Side-chain swaps in a minibinder against an SRPBCC family protein

The surface that the binder covers on its target, an SRPBCC family protein from Puniceibacterium antarcticum, is built from helices and neighbouring strands, with nonpolar side chains set among lysines and arginines. The binder is an 87-residue protein with four helices. All structures and binding changes described here are computational predictions, not observations.

Target sequence: MRVNFTAQEDIKAPLDQVFAELSDFEAILAAVTQQGGEVQRTDDGDATGVGSRWSSAFELNDKMREITVTLTEYVPPNAMAFVAVSAGIELQARVDLVALTSVETRVDVVVDMLPKTMSARLLMQPMKLARGKLADKFQSRVKTYAKELETRLNHTA

Starting binder sequence: STLIEEVEDLRDFWQYFVPDPDPEVQRVPDVLLKVIQNLKKWKNGDITDEQYLDQLDSYTKNEKGVPDDEAQEQVDFNRMVLEKLSQ

Here is the predicted structure of the unmutated complex.
């Protein structure tokens, strides 16, 4: 049993700039976990590539929690894929980018959530029941992020 | 850690990462809370096996947009969880 979300957004910015922003995994993980740049690189490599891994530890309700992210595909400037693991849930994400013009980029996002424990599977039931609304919210959040990125990239010109 | 603790952790995770106040989004942690409450009642002997299963099945069977095969898969899963907890 799994839950799948997809989104597509067009960003008025060059492909290489969009890719650079979306591949800043340390910054993105820090923002997602609200840890303000306290994300640790946990693989032995120096350069970003397949096998690159980051971890963020954060406190939630008096317990230390952890998210780990491993890069599983990295094809600059067109594709990246990663696996994030926490709380018995595996999140598999793929981001594909293509230039529509020299100043416009299309981004496709696919996310699969897979339960790895009995408790995580209990979460999948209400998620599947709310699938339509969750998909709408996912697409809206990706759209909002895409607009913020577009604004940021165009204000530095 | 127990199954109840793990579901409580997942509910906490949801509230932390998905703090959207939309009632339809909040249905997810609300169902998890009811799952936790149902497990606690069953563990304490306050409800029977049948009452436990009926309550969980009602969350699946009463929801629009769930295909019949997915609903049956969840019904079967609820029974598997109970069998495992009873060992």
């Amino acid at each position: 049993m799994r839950v799948n979300f997809t989104a597509q957004e067009d960003i008025k910015a060059p492909l290489d700039q969009v890719f650079a922003e979306l591949s800043d995994f340390e910054a993105i993980l820090a923002a997602v976990t609200q840890q303000g740049g306290e994300v640790q690189r946990t693989d032995d490599g120096d350069a970003t590539g397949v096998g690159s891994r980051w971890s963020s530890a954060f406190e939630l309700n008096d317990k230390m929690r952890e998210i780990t992210v491993t890069l599983t595909e990295y094809v600059p400037p067109n594709a990246m894929a990663f696996v994030a693991v926490s709380a018995g849930i595996e999140l598999q994400a793929r981001v594909d980018l293509v230039a529509l013009t020299s100043v416009e980029t299309r981004v496709d996002v696919v996310v699969d959530m897979l339960p790895k424990t009995m408790s995580a599977r209990l979460l999948m039931q209400p998620m599947k029941l709310a699938r339509g609304k969750l998909a709408d919210k996912f697409q809206s959040r990706v759209k909002t992020y895409a607009k913020e990125l577009e604004t940021r990239l165009n204000h530095t010109a | 850690s127990t199954l109840i603790e793990e579901v409580e952790d997942l509910r906490d995770f949801w509230q932390y990462f998905v703090p959207d106040p939309d009632p339809e989004v909040q249905r997810v942690p609300d169902v998890l809370l009811k799952v936790i409450q149902n497990l606690k009642k069953w563990k304490n002997g306050d409800i029977t096996d049948e009452q436990y299963l009926d309550q969980l099945d009602s969350y699946t069977k009463n929801e629009k947009g769930v295909p019949d095969d997915e609903a049956q898969e969840q019904v079967d899963f609820n029974r598997m969880v109970l069998e495992k907890l009873s060992q």

Every swap is in the binder, and each mutant is made from the best design so far and compared with it.

1. With F17L and E63D, the predicted interaction is essentially undisturbed, and neither swap is kept. Phe17, in the binder's first helix, rests on the target's Val32, Thr33, Phe58 and Ile67, whereas the smaller leucine only grazes Ile67. The binder's Phe13 now reaches Ile67, which may compensate. Asp63, in the third helix, still meets the target's Leu129.

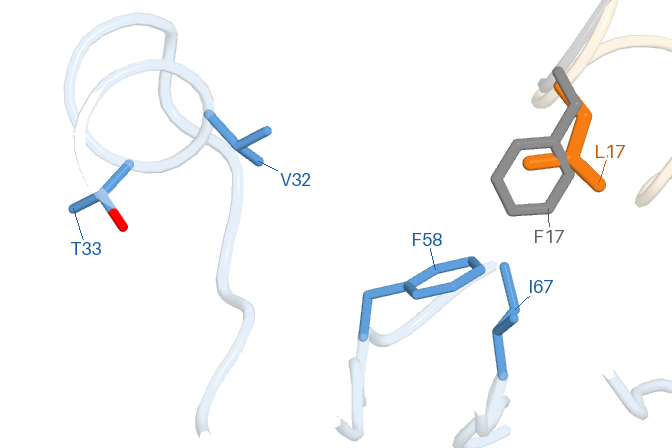
F17L beside the target's Val32, Thr33, Phe58 and Ile67, with the old side chain gray, the new one orange and target residues blue. Here and below, any dashes link polar atoms that lie close in one sampled model; the discussion ignores those that don't recur across predictions.

2. F13M, E24M and E73D together make predicted binding weaker and are discarded. Met13 keeps the target's Phe58 and Arg65 but loses Ala87, Met24 stays against the target's Lys133, and Asp73 lets go of the target's Met1. The binder's Tyr16 also loses its hydrogen bond to the backbone of the target's Thr33. The cost cannot be assigned to any one swap.

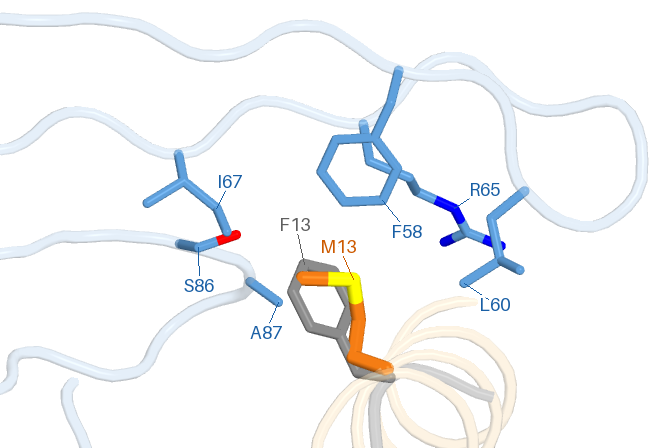
F13M among the target's Phe58, Leu60, Arg65 and Ala87.

3. Modeling suggests that, upon V28L and Y59F, the binder loses much of its affinity, and the pair is dropped. Val28, in the second helix, lies against the target's Pro126 and Met127, while Tyr59 only brushes the target's Gln125 and Leu129. Leucine may crowd a snug site, or the tyrosine hydroxyl may matter, but the mutant cannot be placed reliably enough to tell.

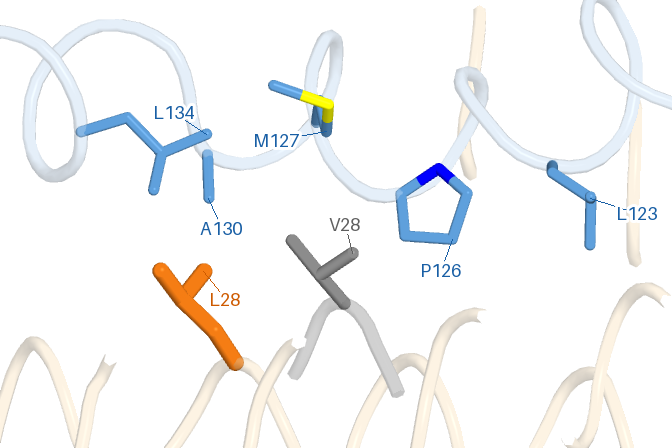
V28L near the target's Pro126 and Met127.

4. The binder with L10S should bind less avidly than the best design so far, so leucine stays. Leu10, in the first helix, sits among the target's Ile89, Ser119 and Leu123, and serine retains only Leu123. A small polar side chain probably leaves this largely hydrophobic site underfilled.

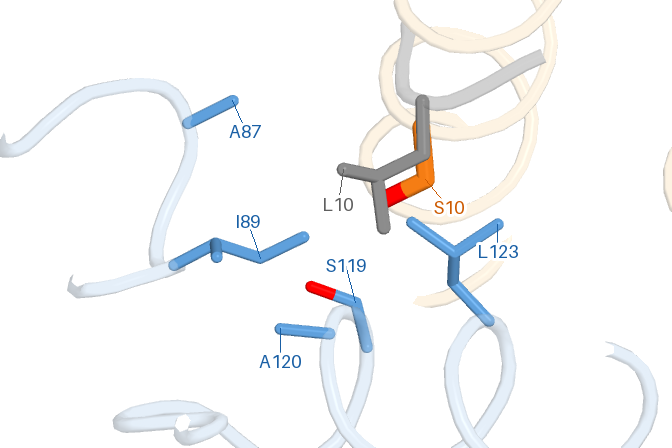
L10S with the target's Ile89, Ser119 and Leu123.

5. Due to V25A, Q74H and N78S, the predicted interaction is severely undermined, and none is retained. Val25 rests on the target's Leu134 and Lys137. In the fourth helix, Gln74 hydrogen-bonds to the target's Gln125, which Asn78 skims. Lost nonpolar bulk and a disrupted hydrogen bond are both plausible causes, though the mutant's position is too uncertain to check either.

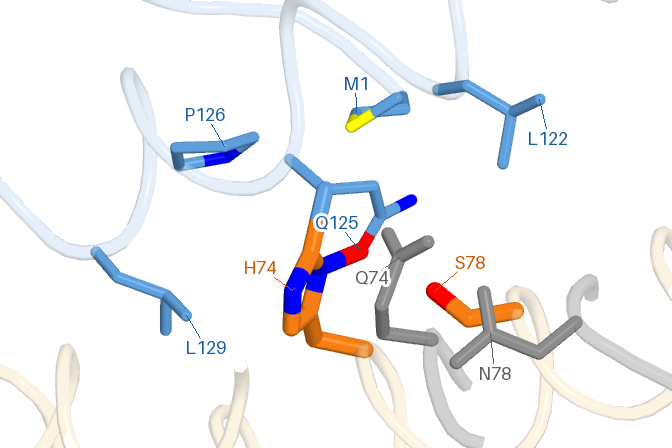
Q74H and N78S around the target's Gln125, Pro126 and Leu129.

6. E6D, R27L and V35I make predicted binding stronger, and all three are carried forward. Arg27, in the second helix, hardly reaches the target's Leu129, while leucine settles against it. Ile35, like the valine before it, only grazes the target's Leu122, and the shorter Asp6 gives up a hydrogen bond to the target's Ser119. The new leucine pairing, which also removes a positive charge near a lysine-rich surface, is a likely contributor, but it is not tested alone.

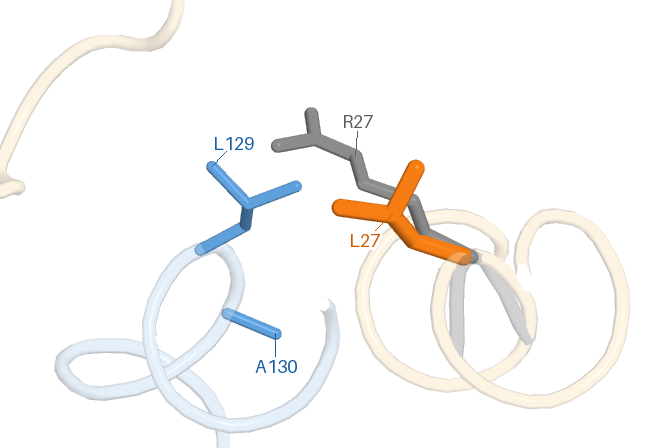
R27L beside the target's Leu129 and Ala130.

7. Modeling suggests that, upon F17M and E73D, the binder roughly retains its affinity, so the best design so far stands. Of the target's Val32, Phe58 and Ile67, which the phenylalanine touches, Met17 keeps only Ile67, and the binder's Phe13 again reaches that residue. Glu73 by now forms a salt bridge with the target's Arg121. Aspartate preserves it and adds a hydrogen bond involving the backbone.

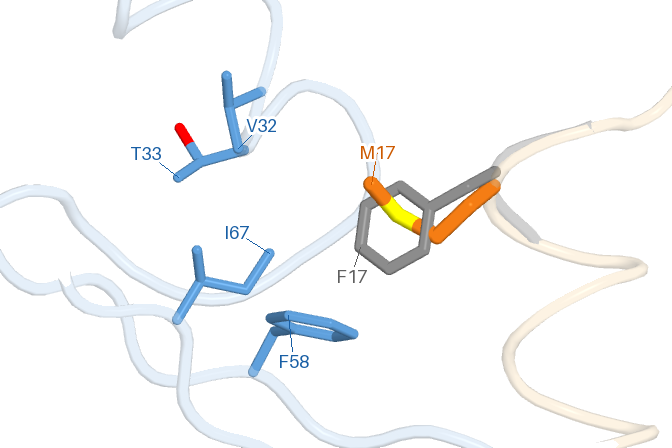
F17M facing the target's Val32, Thr33, Phe58 and Ile67.

8. The binder with Y16R and F77Y should bind about as avidly as the best design so far, and the swaps are set aside. Tyr16 hydrogen-bonds to the target's Thr33 backbone and leans on its Gln34, Phe58 and Leu60, whereas arginine merely skims that region. Tyr77 keeps the target's Arg121 but loses Met118 and Leu122. The binder's Phe13 gains the target's Ile67 and Ser86, yet the contacts do not fully explain why so much loss is tolerated.

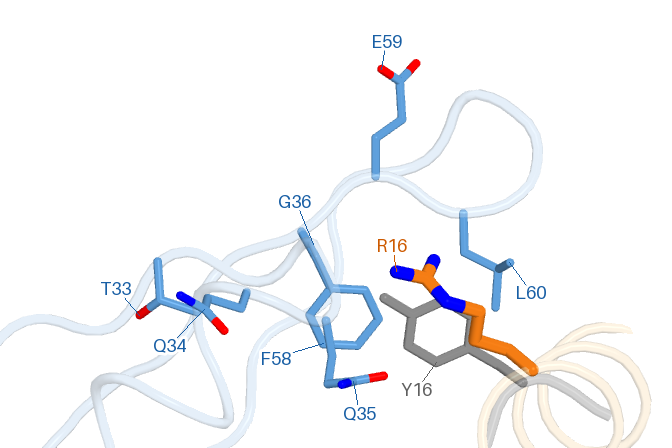
Y16R near the target's Thr33, Gln34, Phe58 and Leu60.

9. With D12F, Q74S and F77D, the predicted interaction is badly undermined, and the mutant, which has no dependable bound arrangement, is abandoned. Asp12 touches the target's Leu60 and hydrogen-bonds to its Asn61, a bond that a phenyl ring cannot make. Serine may be too short to replace Gln74 at the target's Gln125, and Asp77 puts a charge where a ring met the target's Met118 and Leu122. Any of these could be responsible.

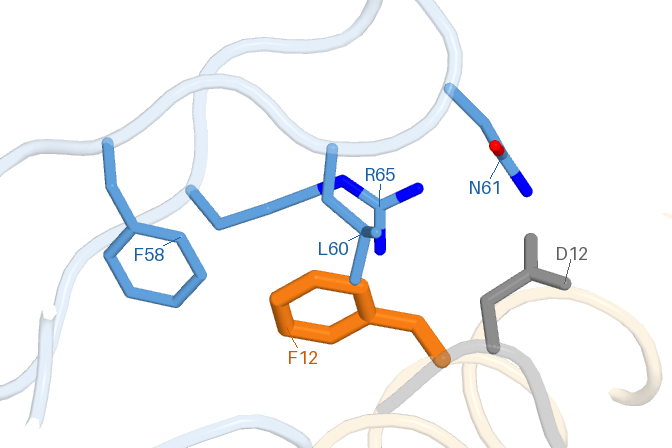
D12F, with the mutant laid onto the earlier design's pose, beside the target's Leu60, Asn61 and Arg65.

10. V7L makes predicted binding stronger and is carried forward. Val7, in the first helix, touches only the target's Ser119, while leucine also reaches Leu122. As this swap is made alone, the gain is its own, and it probably comes from covering more nonpolar surface.

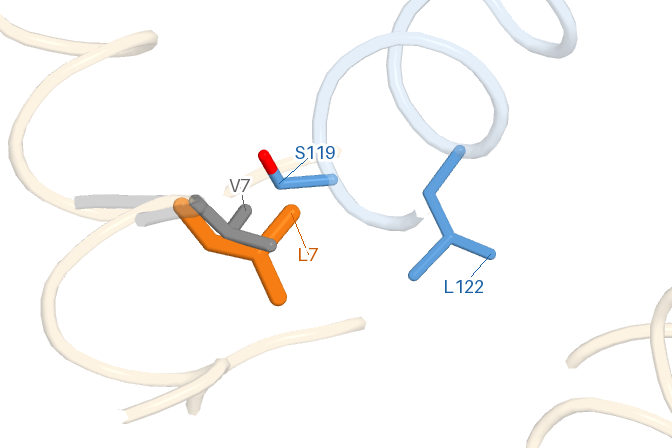
V7L with the target's Ser119 and Leu122.

11. Modeling suggests that, upon V28A and E63D, the binder loses affinity, so both are discarded. Ala28 still meets the target's Pro126 and Met127, but the binder's Val25 loses the target's Leu134. Position 63 remains peripheral with either acid. Since E63D appeared in the neutral first mutant, the smaller side chain at 28 is the likelier cause. Together with the third mutant, this suggests that valine is about the size the site accommodates.

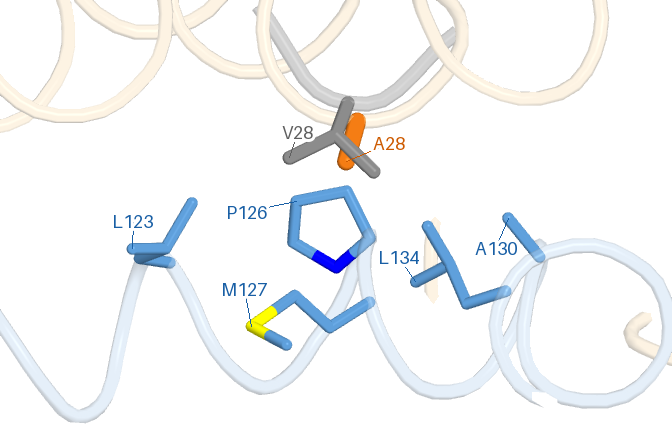
V28A near the target's Pro126, Met127 and Leu134.

12. The binder with F13M and T60L should bind more avidly, and it becomes the best design so far. Phe13 touches the target's Phe58, Leu60, Arg65 and Ala87, but methionine keeps only Ala87. In the binder's third helix, position 60 goes from brushing the target's Gln125 to brushing its Leu129. The binder's Val66 now also meets Leu129, and its Gln74 hydrogen-bonds to the Gln125 backbone. The gain may lie in these indirect adjustments. F13M was also part of the weaker second mutant, so methionine cannot be called favorable in itself.

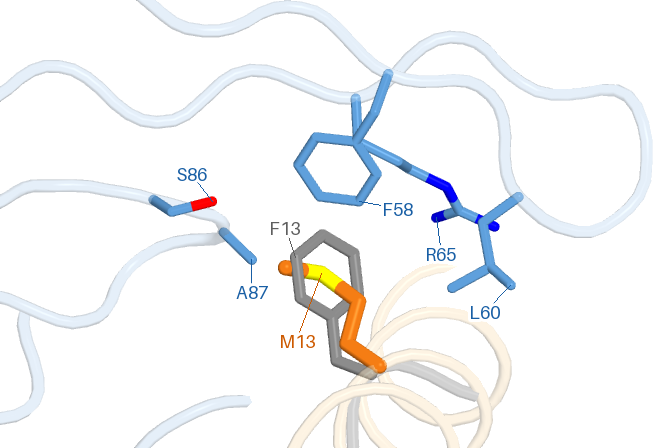
F13M beside the target's Phe58, Leu60, Arg65 and Ala87.

13. With E70D, the predicted interaction is largely undisturbed, and glutamate stays. Glu70, in the fourth helix, only grazes the target's Leu129, whereas aspartate rests against it, and the binder's Glu73 gains a salt bridge to the target's Lys128. Such exposed charge pairs may add little because water competes for them.

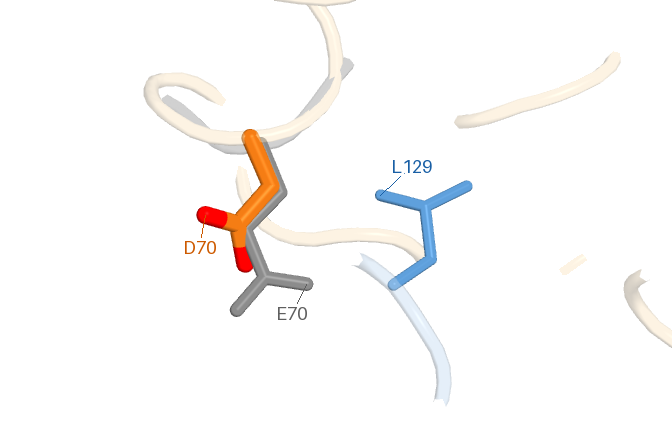
E70D next to the target's Leu129.

14. L7R, M13Q and L60Y make predicted binding far weaker and are rejected. Arg7 has no lasting contact where leucine covered the target's Ser119 and Leu122, and Gln13 only skims the target's Leu60, Arg65 and Ala87. Tyr60 does settle on the target's Leu129, but the binder shifts, and its Asp9 loses the salt bridge to the target's Lys63. Putting charged or polar groups at two nonpolar positions of the first helix probably unseats it.

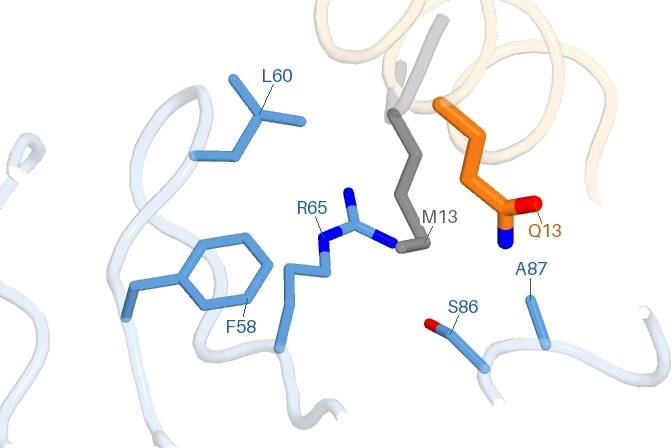
M13Q near the target's Leu60, Arg65 and Ala87.

15. Modeling suggests that, upon F17M, L27M and I35F, the binder keeps about the same affinity, and the swaps are not adopted. Met17 holds only the target's Val32, while the binder's Met13 trades the target's Ala87 for Phe58 and Arg65. Met27 still covers the target's Leu129, and Phe35 extends from the target's Leu122 to Pro126. All three positions remain hydrophobic, and gains and losses appear to balance.

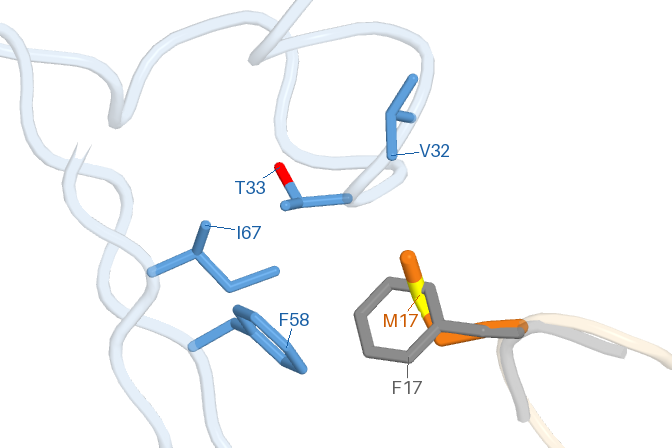
F17M beside the target's Val32, Thr33, Phe58 and Ile67.

The best design overall is the twelfth mutant, which carries E6D, V7L, F13M, R27L, V35I and T60L. It is predicted to bind far better than the starting design, with a confidently modeled interface.

Final binder sequence: STLIEDLEDLRDMWQYFVPDPDPEVQLVPDVLLKIIQNLKKWKNGDITDEQYLDQLDSYLKNEKGVPDDEAQEQVDFNRMVLEKLSQ

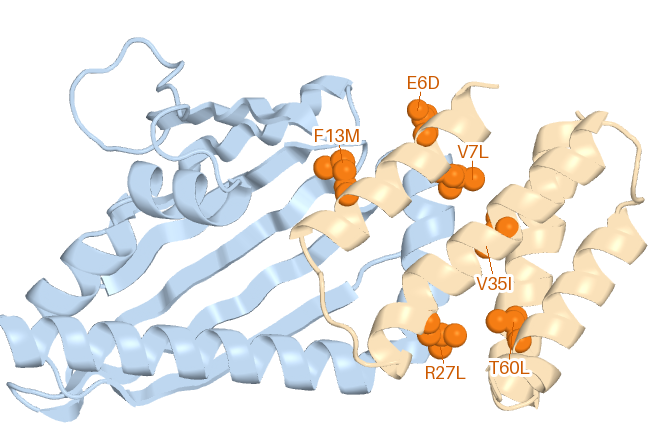
The final complex, with the target pale blue, the binder pale orange and the side chains that differ from the start as orange spheres.

The predictions favor a binder that covers the target's helical stretch from Met118 to Leu134 with well-fitted nonpolar side chains. The clearest cases are the binder's Leu7, against the target's Leu122, and Leu10, against Ile89 and Leu123, since each is tested alone. Evidence from combined swaps supports valine at binder position 28 and leucine or methionine at 27, facing the target's Leu129. Binder positions 13, 17 and 35 accept more than one hydrophobic shape, and Trp14, never varied, lies on the target's Leu123, Met127 and Leu134.

Around this core, the favored design sets Asp9 and Asp12 against the target's Lys63 and Arg65, and Asp20, Asp22 and Glu24 against its Lys133 and Lys137. The binder's Gln74 is worth keeping for its hydrogen bond to the target's Gln125, although both mutants that lose it carry other swaps. The predictions argue against small or polar side chains at binder position 10, resizing position 28 and, less certainly, charged or polar groups at 7 and 13 or an acid at 77.